# Antibody variants against a DUF4224 domain-containing protein

The starting design is an antibody Fv, a pair of heavy and light variable domains, placed against a DUF4224 domain-containing protein from Burkholderiales.

Target: MTDLALSDIEIHEITGYARPTKQMEVLKSLGIPARRRPDNSVLVLRMHMVHPATVAPTDEPKLKPIRK

Starting design: VH: QVELVQSGAEVKKPGESLKISCKGSGYDLRKLTIGWVRQAPGKGLEWMGEINVDGGLTEYSPSFQGQVTISADKSISTAYLQWSSLKASDTAMYYCARVDPTSYAPDYWGQGTLVTVSS VL: DIALTQPASVSGSPGQSITISCTGTSSNIGGTRFVSWYQQHPGKAPKLMIYEVSKRPSGVSNRFSGSKSGNTASLTISGLQAEDEADYYCSSDTTTGSGEVFGGGTKLTVL

This is the structural model for those sequences.
């Protein structure tokens, strides 16, 4: 079953960081819409992962796309 | 169960290099983030930085950026804390701790590595 | 680096309740749920007592409770016991910088 938002573990896997500030920086650089919740956690909607439009640096790992 | 085992105590002179280790075992270590915490004698806890062991990405406290190097060897589930040139003020207990990815809390702690730097 | 402010010491008698304060800013305590408390006995590694402001890890007595209001977090220990004598540290994630910040620590004495 797919939740509306990515889990904290999924965000950690995608960004490689455990903490919100760096997670937000990576998500922004990848063109993935993300927001900080009022409690300082990171919100990423799964619908925003389906068709990422990003230009990754040559030495960064590619994201695993969510396919529908 | 997560366990963190640190390398043994070190006695060093100013100017020497040092690399201490923290070996993790237990849960999925590919998602393991290890933080380093310093405690000078009789003083409080200071967060130094942390590393994603699997990906090698680091995050440093502004106070320690450029002062130490945090690294990892994921093949042996080990994080490292390294100085290129020790100072007497580096004398402290150094703890590693697992940073839980959902609570962001250091929840499992190593036993500590005492580093003594003196002439 | 901005340290969180804790009283240097607090004391209480067995059976009493005590509260340790931890004051930061809107960029840490006031802006995050990721606030923790640690107990450290002499010669030992810190032990996590409270996470996410008010949650207790498995194995931590319900005599320990946490809360926050505005920029101040609080650890309350009820039914004070001799073994509670230790140093206590708060910590917080930050909303604007990198990483985590600790308070200066509070020595709890049980009289």
């Amino acid at each position: 079953m797919t939740d509306l938002a990515l889990s904290d573990i999924e965000i950690h896997e995608i960004t490689g960081y455990a903490r919100p500030t760096k997670q937000m920086e990576v998500l922004k650089s990848l063109g993935i819409p993300a927001r900080r919740r009022p409690d300082n956690s990171v919100l990423v909607l799964r619908m925003h992962m389906v068709h990422p439009a990003t230009v990754a640096p040559t030495d960064e790992p590619k994201l695993k796309p969510i396919r529908k | 169960q997560v366990e963190l085992v640190q390398s043994g105590a070190e006695v060093k002179k100013p100017g020497e290099s040092l690399k201490i280790s923290c070996k993790g075992s237990g849960y999925d270590l590919r998602k393991l983030t290890i933080g380093w915490v310093r405690q000078a004698p009789g003083k409080g806890l200071e967060w130094m930085g942390e590393i994603n062991v699997d990906g090698g990405l680091t995050e440093y406290s502004p106070s320690f950026q450029g002062q130490v190097t945090i690294s990892a060897d994921k093949s042996i589930s080990t994080a490292y804390l390294q100085w290129s040139s020790l100072k007497a003020s580096d004398t402290a207990m150094y703890y590693c701790a697992r940073v839980d990815p959902t609570s962001y809390a250091p929840d499992y702690w190593g036993q500590g590595t005492l580093v003594t730097v003196s002439s | 680096d901005i340290a969180l402010t804790q009283p240097a010491s607090v004391s209480g008698s067995p059976g009493q309740s005590i509260t340790i304060s931890c004051t930061g800013t809107s960029s840490n305590i006031g802006g995050t749920r990721f606030v923790s408390w640690y107990q450290q006995h002499p010669g030992k590694a810190p032990k996590l007592m409270i996470y996410e402001v008010s949650k207790r890890p498995s194995g931590v007595s319900n005599r320990f409770s946490g809360s926050k209001s505005g920029n101040t977090a609080s650890l309350t220990i009820s039914g004070l016991q001799a073994e509670d004598e230790a140093d206590y540290y708060c910590s917080s994630d930050t909303t604007t910088g990198s990483g985590e910040v600790f308070g200066g620590g509070t020595k709890l004495t049980v009289l």

All structures and binding outcomes here are computed predictions, not measurements. Binder residues are labelled heavy or light, and numbering is sequential along each chain.

Heavy Glu50, light Asp93 and light Glu100 form salt bridges with target Arg19. The heavy loops lie along the target from Asp8 to Lys22, while the light loops also reach target Arg36, Asp39, Asn40 and Ser41.

## Trial 1

Does heavy T102I, in CDR-H3, change affinity for the target?

Result: No, predicted affinity is preserved. Threonine rests against target Asp8, whereas isoleucine meets target Ile9, apparently an even trade. The start remains the running best.

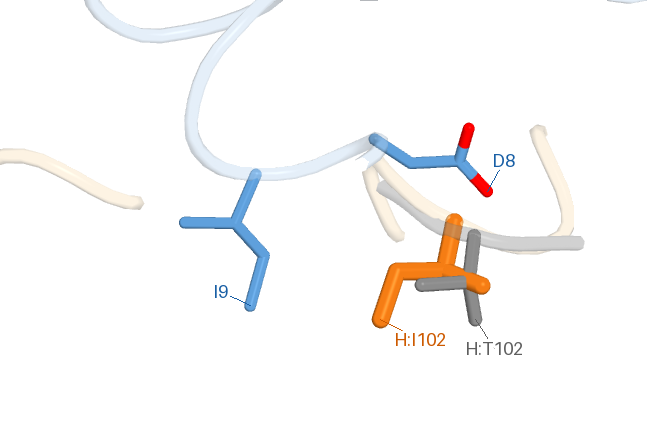
Heavy T102I, with the old side chain gray, the new one orange, and target Asp8 and Ile9 blue. In every panel, a dashed line is a polar contact in that particular model; the text counts only contacts that most of the models share.

## Trial 2

With heavy P101I in CDR-H3, does the binder hold the target any differently?

Result: Yes, it is predicted to hold on better. Proline only grazes target Asp8 and Ile9, while isoleucine packs against target Ile9 and His12. Light Glu100 also adds packing against target Arg19. The branched hydrophobic side chain probably covers the target helix more fully. The replacement is carried forward.

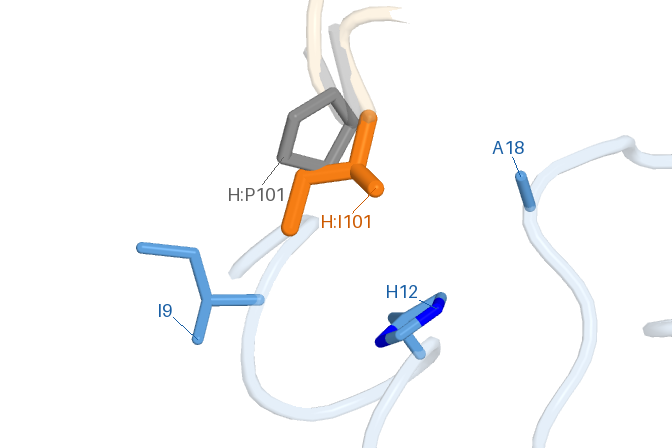
Heavy P101I with target Ile9, His12 and Ala18.

## Trial 3

How does light D93Q, in CDR-L3, affect the bound state?

Result: The modelled bound state is destabilised. Glutamine keeps the hydrogen bond to target Asn40 and reaches target Pro20, but gives up the salt bridge with target Arg19. Light Thr94 also loses its backbone hydrogen bond to target Asn40. Both lost charge and added length may contribute, and aspartate stays.

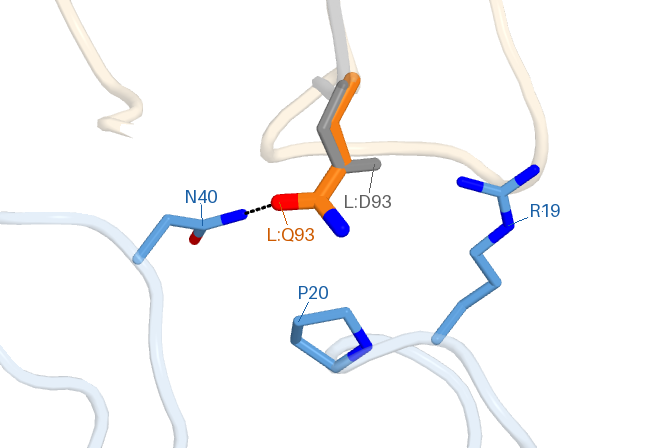
Light D93Q with target Arg19, Pro20 and Asn40.

## Trial 4

What is expected of heavy G55R, in CDR-H2, relative to the running best?

Result: Binding is expected to improve. Glycine makes no lasting contact, whereas arginine lies against target Gly16 and hydrogen-bonds to the backbone of target Glu13. A long, positive side chain plausibly suits this helix end, where backbone carbonyls tend to be exposed. Although heavy Glu59 loses contact with target Tyr17, the replacement is kept.

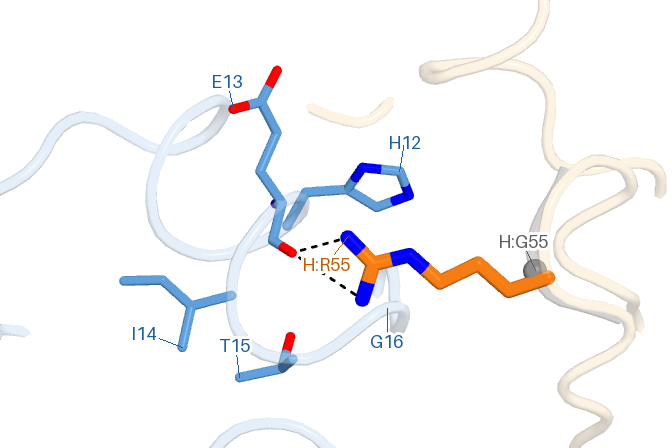
Heavy G55R with the target stretch from His12 to Gly16.

## Trial 5

Does heavy R55K change affinity for the target?

Result: No, computed affinity is about the same. Lysine still lies against target Gly16 but lacks the hydrogen bond to target Glu13. This suggests that reach or positive charge matters more than that particular bond. Arginine stays.

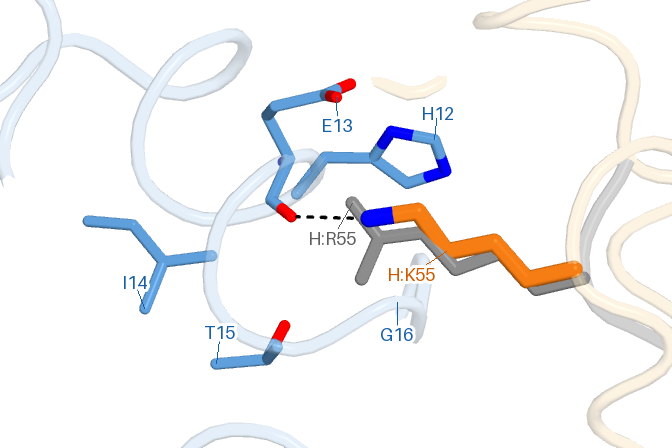
Heavy R55K with the target stretch from His12 to Gly16.

## Trial 6

If we swap in heavy K31R, in CDR-H1, does the binder's hold change?

Result: Not really; the predicted hold is as before. Lysine skims target Ile9 and His12, while arginine settles against that isoleucine, and heavy Glu59 regains target Tyr17. The two basic side chains seem interchangeable here, and lysine is retained.

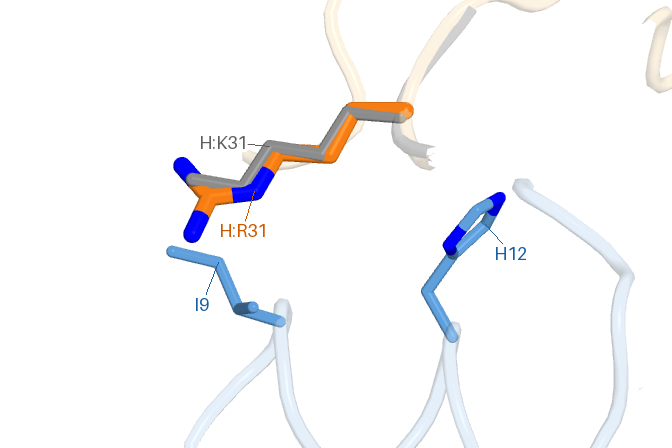
Heavy K31R with target Ile9 and His12.

## Trial 7

How would you characterise the impact of light R33Y, in CDR-L1?

Result: The bound state is predicted to be less stable. Arginine engages target Asp39 through packing, a salt bridge and a hydrogen bond between backbones. Tyrosine instead hydrogen-bonds to target Thr21 and leans on target Asn40.

Other contacts shift too: heavy Glu59 gains a salt bridge with target Lys22, for example, while light Phe34 leaves target Ser41. The gains apparently cannot make up for releasing target Asp39, so arginine stays.

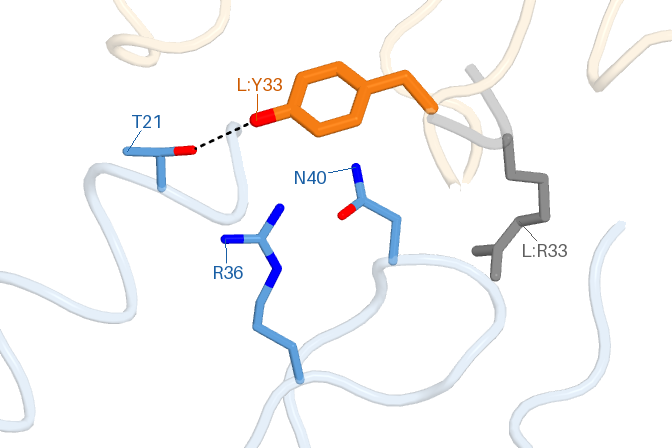
Light R33Y with target Thr21, Arg36 and Asn40, the old binder overlaid on the new pose.

## Trial 8

What binding outcome is expected for heavy E50Q, in CDR-H2?

Result: Predicted binding is impaired. Glutamine still lies against target Arg19, but a hydrogen bond takes the place of the salt bridge. Heavy Glu59 and Tyr104 gain packing against that arginine as light Glu100 loses it. Because glutamine and glutamate are similar in size, the missing charge is the likely cause. Glutamate stays.

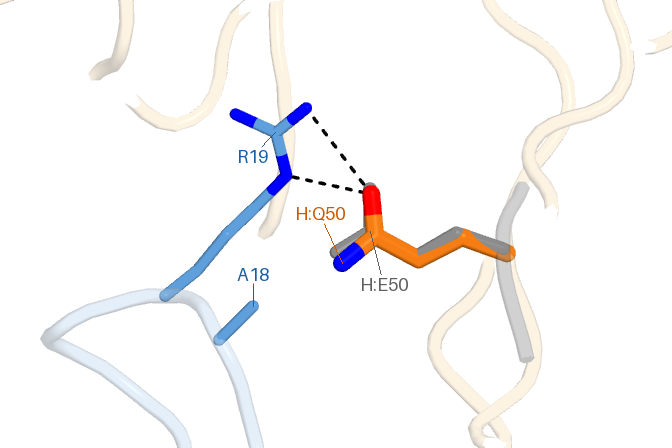
Heavy E50Q with target Ala18 and Arg19.

## Trial 9

Does heavy Y104Q/P106F, in CDR-H3, change affinity for the target?

Result: Yes, it is predicted to gain affinity. Heavy Gln104 keeps tyrosine's backbone hydrogen bond to target Arg19 and its contact with target Pro20, but leaves target Ala18. Heavy Phe106 brushes target Arg19, where proline has no consistent contact.

Elsewhere, gains include a hydrogen bond from heavy Asn52 to target His12 and contact between heavy Ile101 and target Asp8, while light Asp93 loses its salt bridge. These mixed changes do not clearly explain the improvement, and neither replacement can be credited alone. Both are carried forward.

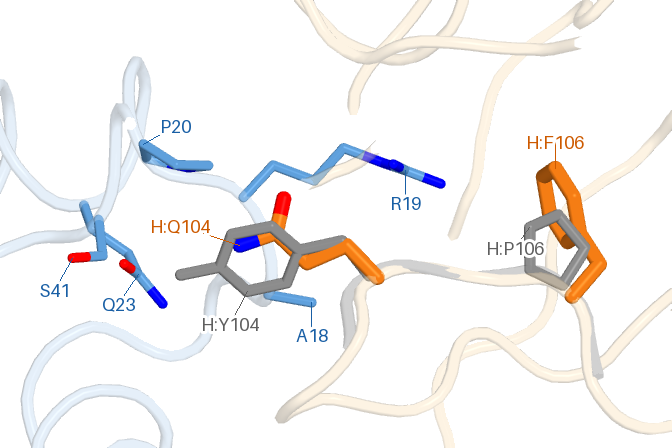
Heavy Y104Q/P106F with target Ala18, Arg19, Pro20, Gln23 and Ser41.

## Trial 10

With heavy E59P in CDR-H2, does the binder hold on any differently?

Result: Not appreciably, according to the prediction. Glutamate contacts target Tyr17 and Lys22, and proline keeps only the former. Light Ser98 picks up target Lys22 and heavy Val99 meets target Arg19, which may compensate. The running best is unchanged.

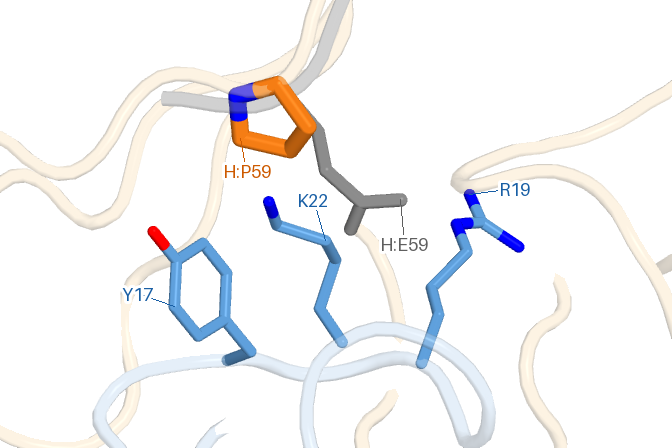
Heavy E59P with target Tyr17, Arg19 and Lys22.

## Trial 11

How does heavy E59K/light F34H, spanning CDR-H2 and CDR-L1, affect the bound state?

Result: The modelled bound state is greatly destabilised. Heavy Lys59 loses target Tyr17 and puts a positive charge against target Lys22. Light His34 gives up phenylalanine's contact with target Ser41 and scarcely reaches target Pro20. Hydrogen bonds from light CDR-L3 to target Asn40 and Thr21 also disappear. Charge repulsion and lost packing are both plausible causes, but cannot be separated. Neither replacement is kept.

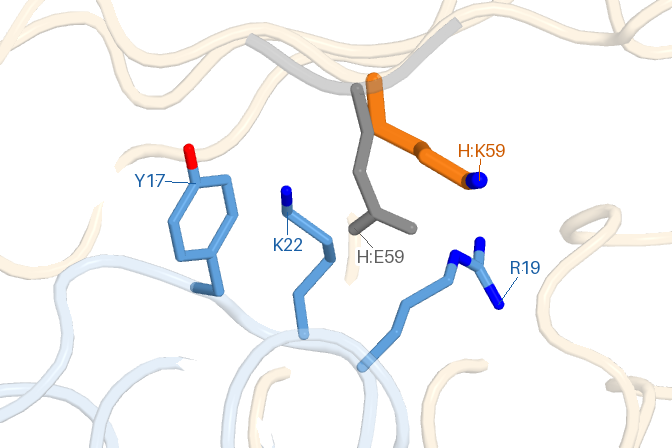
Heavy E59K with target Tyr17, Arg19 and Lys22.

## Trial 12

How is heavy T58F, in CDR-H2, expected to compare with the running best?

Result: Predicted binding is comparable. Both side chains only graze target Tyr17, so the ring seems to find little extra surface. Light Ser98 gains contact with target Thr21, while heavy Glu59 loses target Tyr17. Threonine stays.

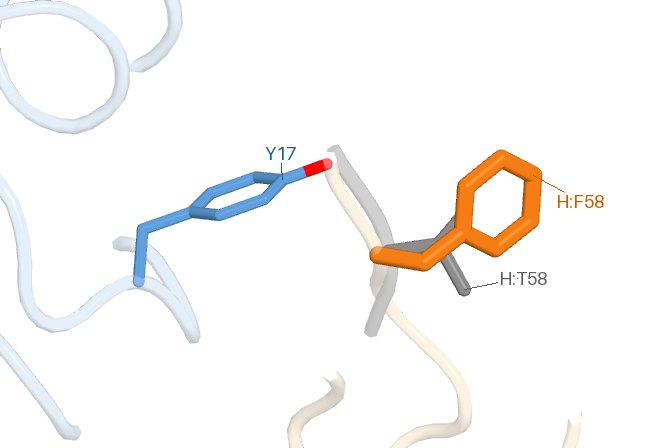
Heavy T58F with target Tyr17.

## Trial 13

Does light R33H/G99Q, spanning CDR-L1 and CDR-L3, change affinity?

Result: Yes, predicted affinity falls sharply. Light His33 loses all of arginine's interactions with target Asp39 and merely skims target Asn40. Light Gln99 presses against target Arg19, which glycine hardly reaches. Heavy CDR-H1 gains contacts, but light Phe34 leaves target Ser41 and light Thr94 loses its hydrogen bond to target Asn40. Losing target Asp39 echoes trial 7, though the added glutamine could also contribute. Both replacements are dropped.

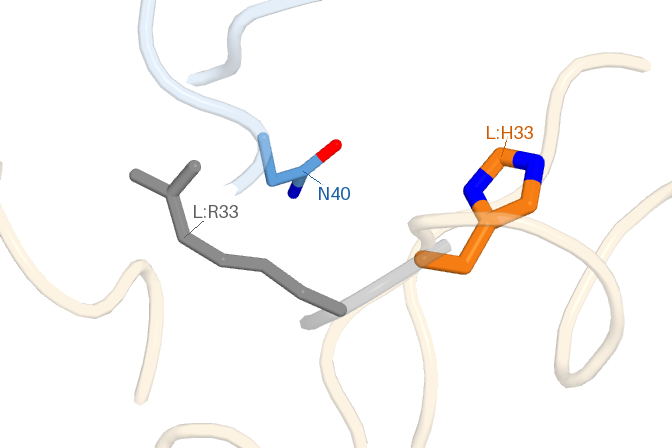
Light R33H with target Asn40, the old binder overlaid on the new pose.

## Trial 14

If we swap in heavy R30S, in CDR-H1, does the binder's hold change?

Result: Not really; the computed hold is similar. Arginine only brushes target His12 and Glu13, and serine still brushes the histidine, so there is probably little to lose. Light Arg33 adds a hydrogen bond to target Ser41. The replacement is not kept.

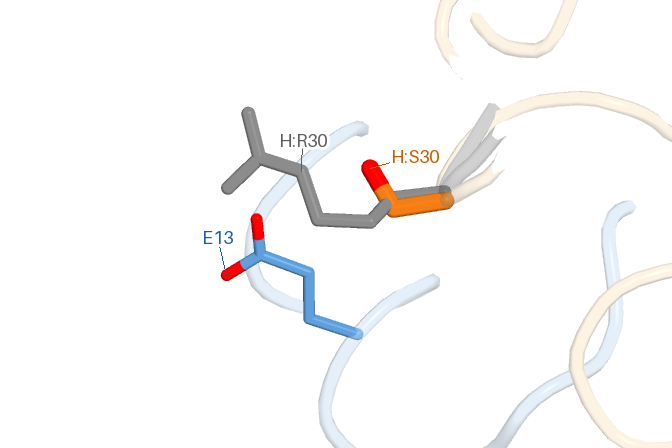
Heavy R30S with target Glu13.

## Trial 15

How does heavy T102I affect the bound state, now that its CDR-H3 neighbours have changed?

Result: The modelled stability is essentially unaltered. Isoleucine exchanges a faint contact with target Asp8 for packing against target Ile9. Meanwhile, heavy Lys31 loses target Ile9, heavy Ile101 loses target Asp8, and heavy Asn52 loses its hydrogen bond to target His12. The changes appear to cancel, and threonine stays.

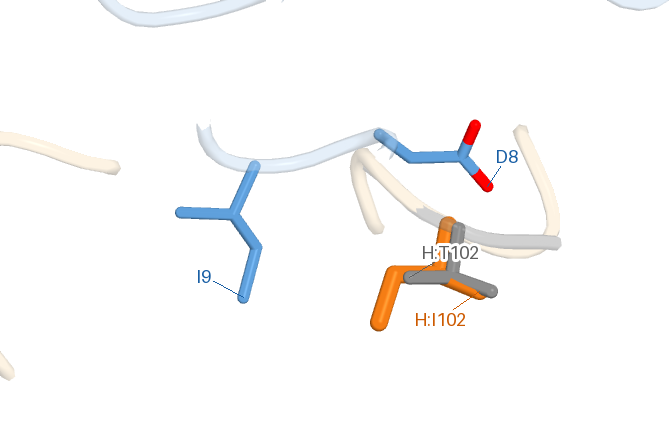
Heavy T102I with target Asp8 and Ile9.

## The best design and what the target wants

The overall best carries heavy G55R/P101I/Y104Q/P106F. It is predicted to bind far better than the start, with a confidently modelled interface.

Final design: VH: QVELVQSGAEVKKPGESLKISCKGSGYDLRKLTIGWVRQAPGKGLEWMGEINVDRGLTEYSPSFQGQVTISADKSISTAYLQWSSLKASDTAMYYCARVDITSQAFDYWGQGTLVTVSS VL: DIALTQPASVSGSPGQSITISCTGTSSNIGGTRFVSWYQQHPGKAPKLMIYEVSKRPSGVSNRFSGSKSGNTASLTISGLQAEDEADYYCSSDTTTGSGEVFGGGTKLTVL

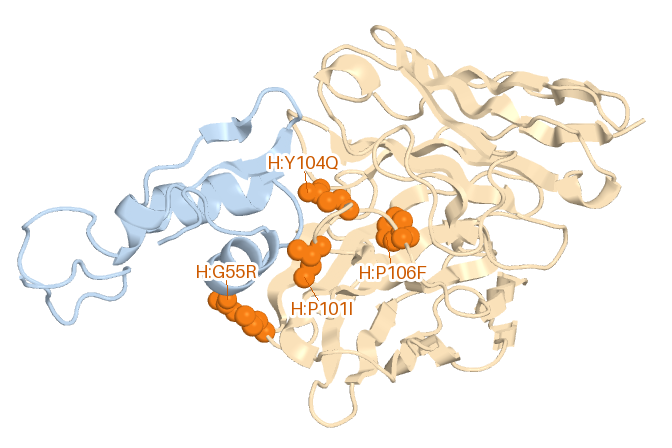
The final complex, with the target pale blue, the binder pale orange, and side chains that differ from the start as orange spheres.

The predictions favor acidic side chains around target Arg19, where heavy Glu50 and light Glu100 form salt bridges, and arginine at light 33, facing target Asp39. Light Asp93 is preferred over glutamine, although in the best design it retains only its hydrogen bond to target Asn40.

Along the target helix, they favor hydrophobic isoleucine at heavy 101, against target His12, and a long basic residue at heavy 55, beside target Gly16. Heavy Gln104 and Phe106 are supported only as a pair. Heavy positions 30, 31, 58, 59 and 102 tolerate the single replacements tried, without benefit.

The predictions argue against neutralising heavy Glu50, putting a ring in place of light Arg33, or combining heavy Lys59 with light His34. The largest predicted losses both involve broken hydrogen bonds between light CDR-L3 and target Asn40, so that network appears worth preserving.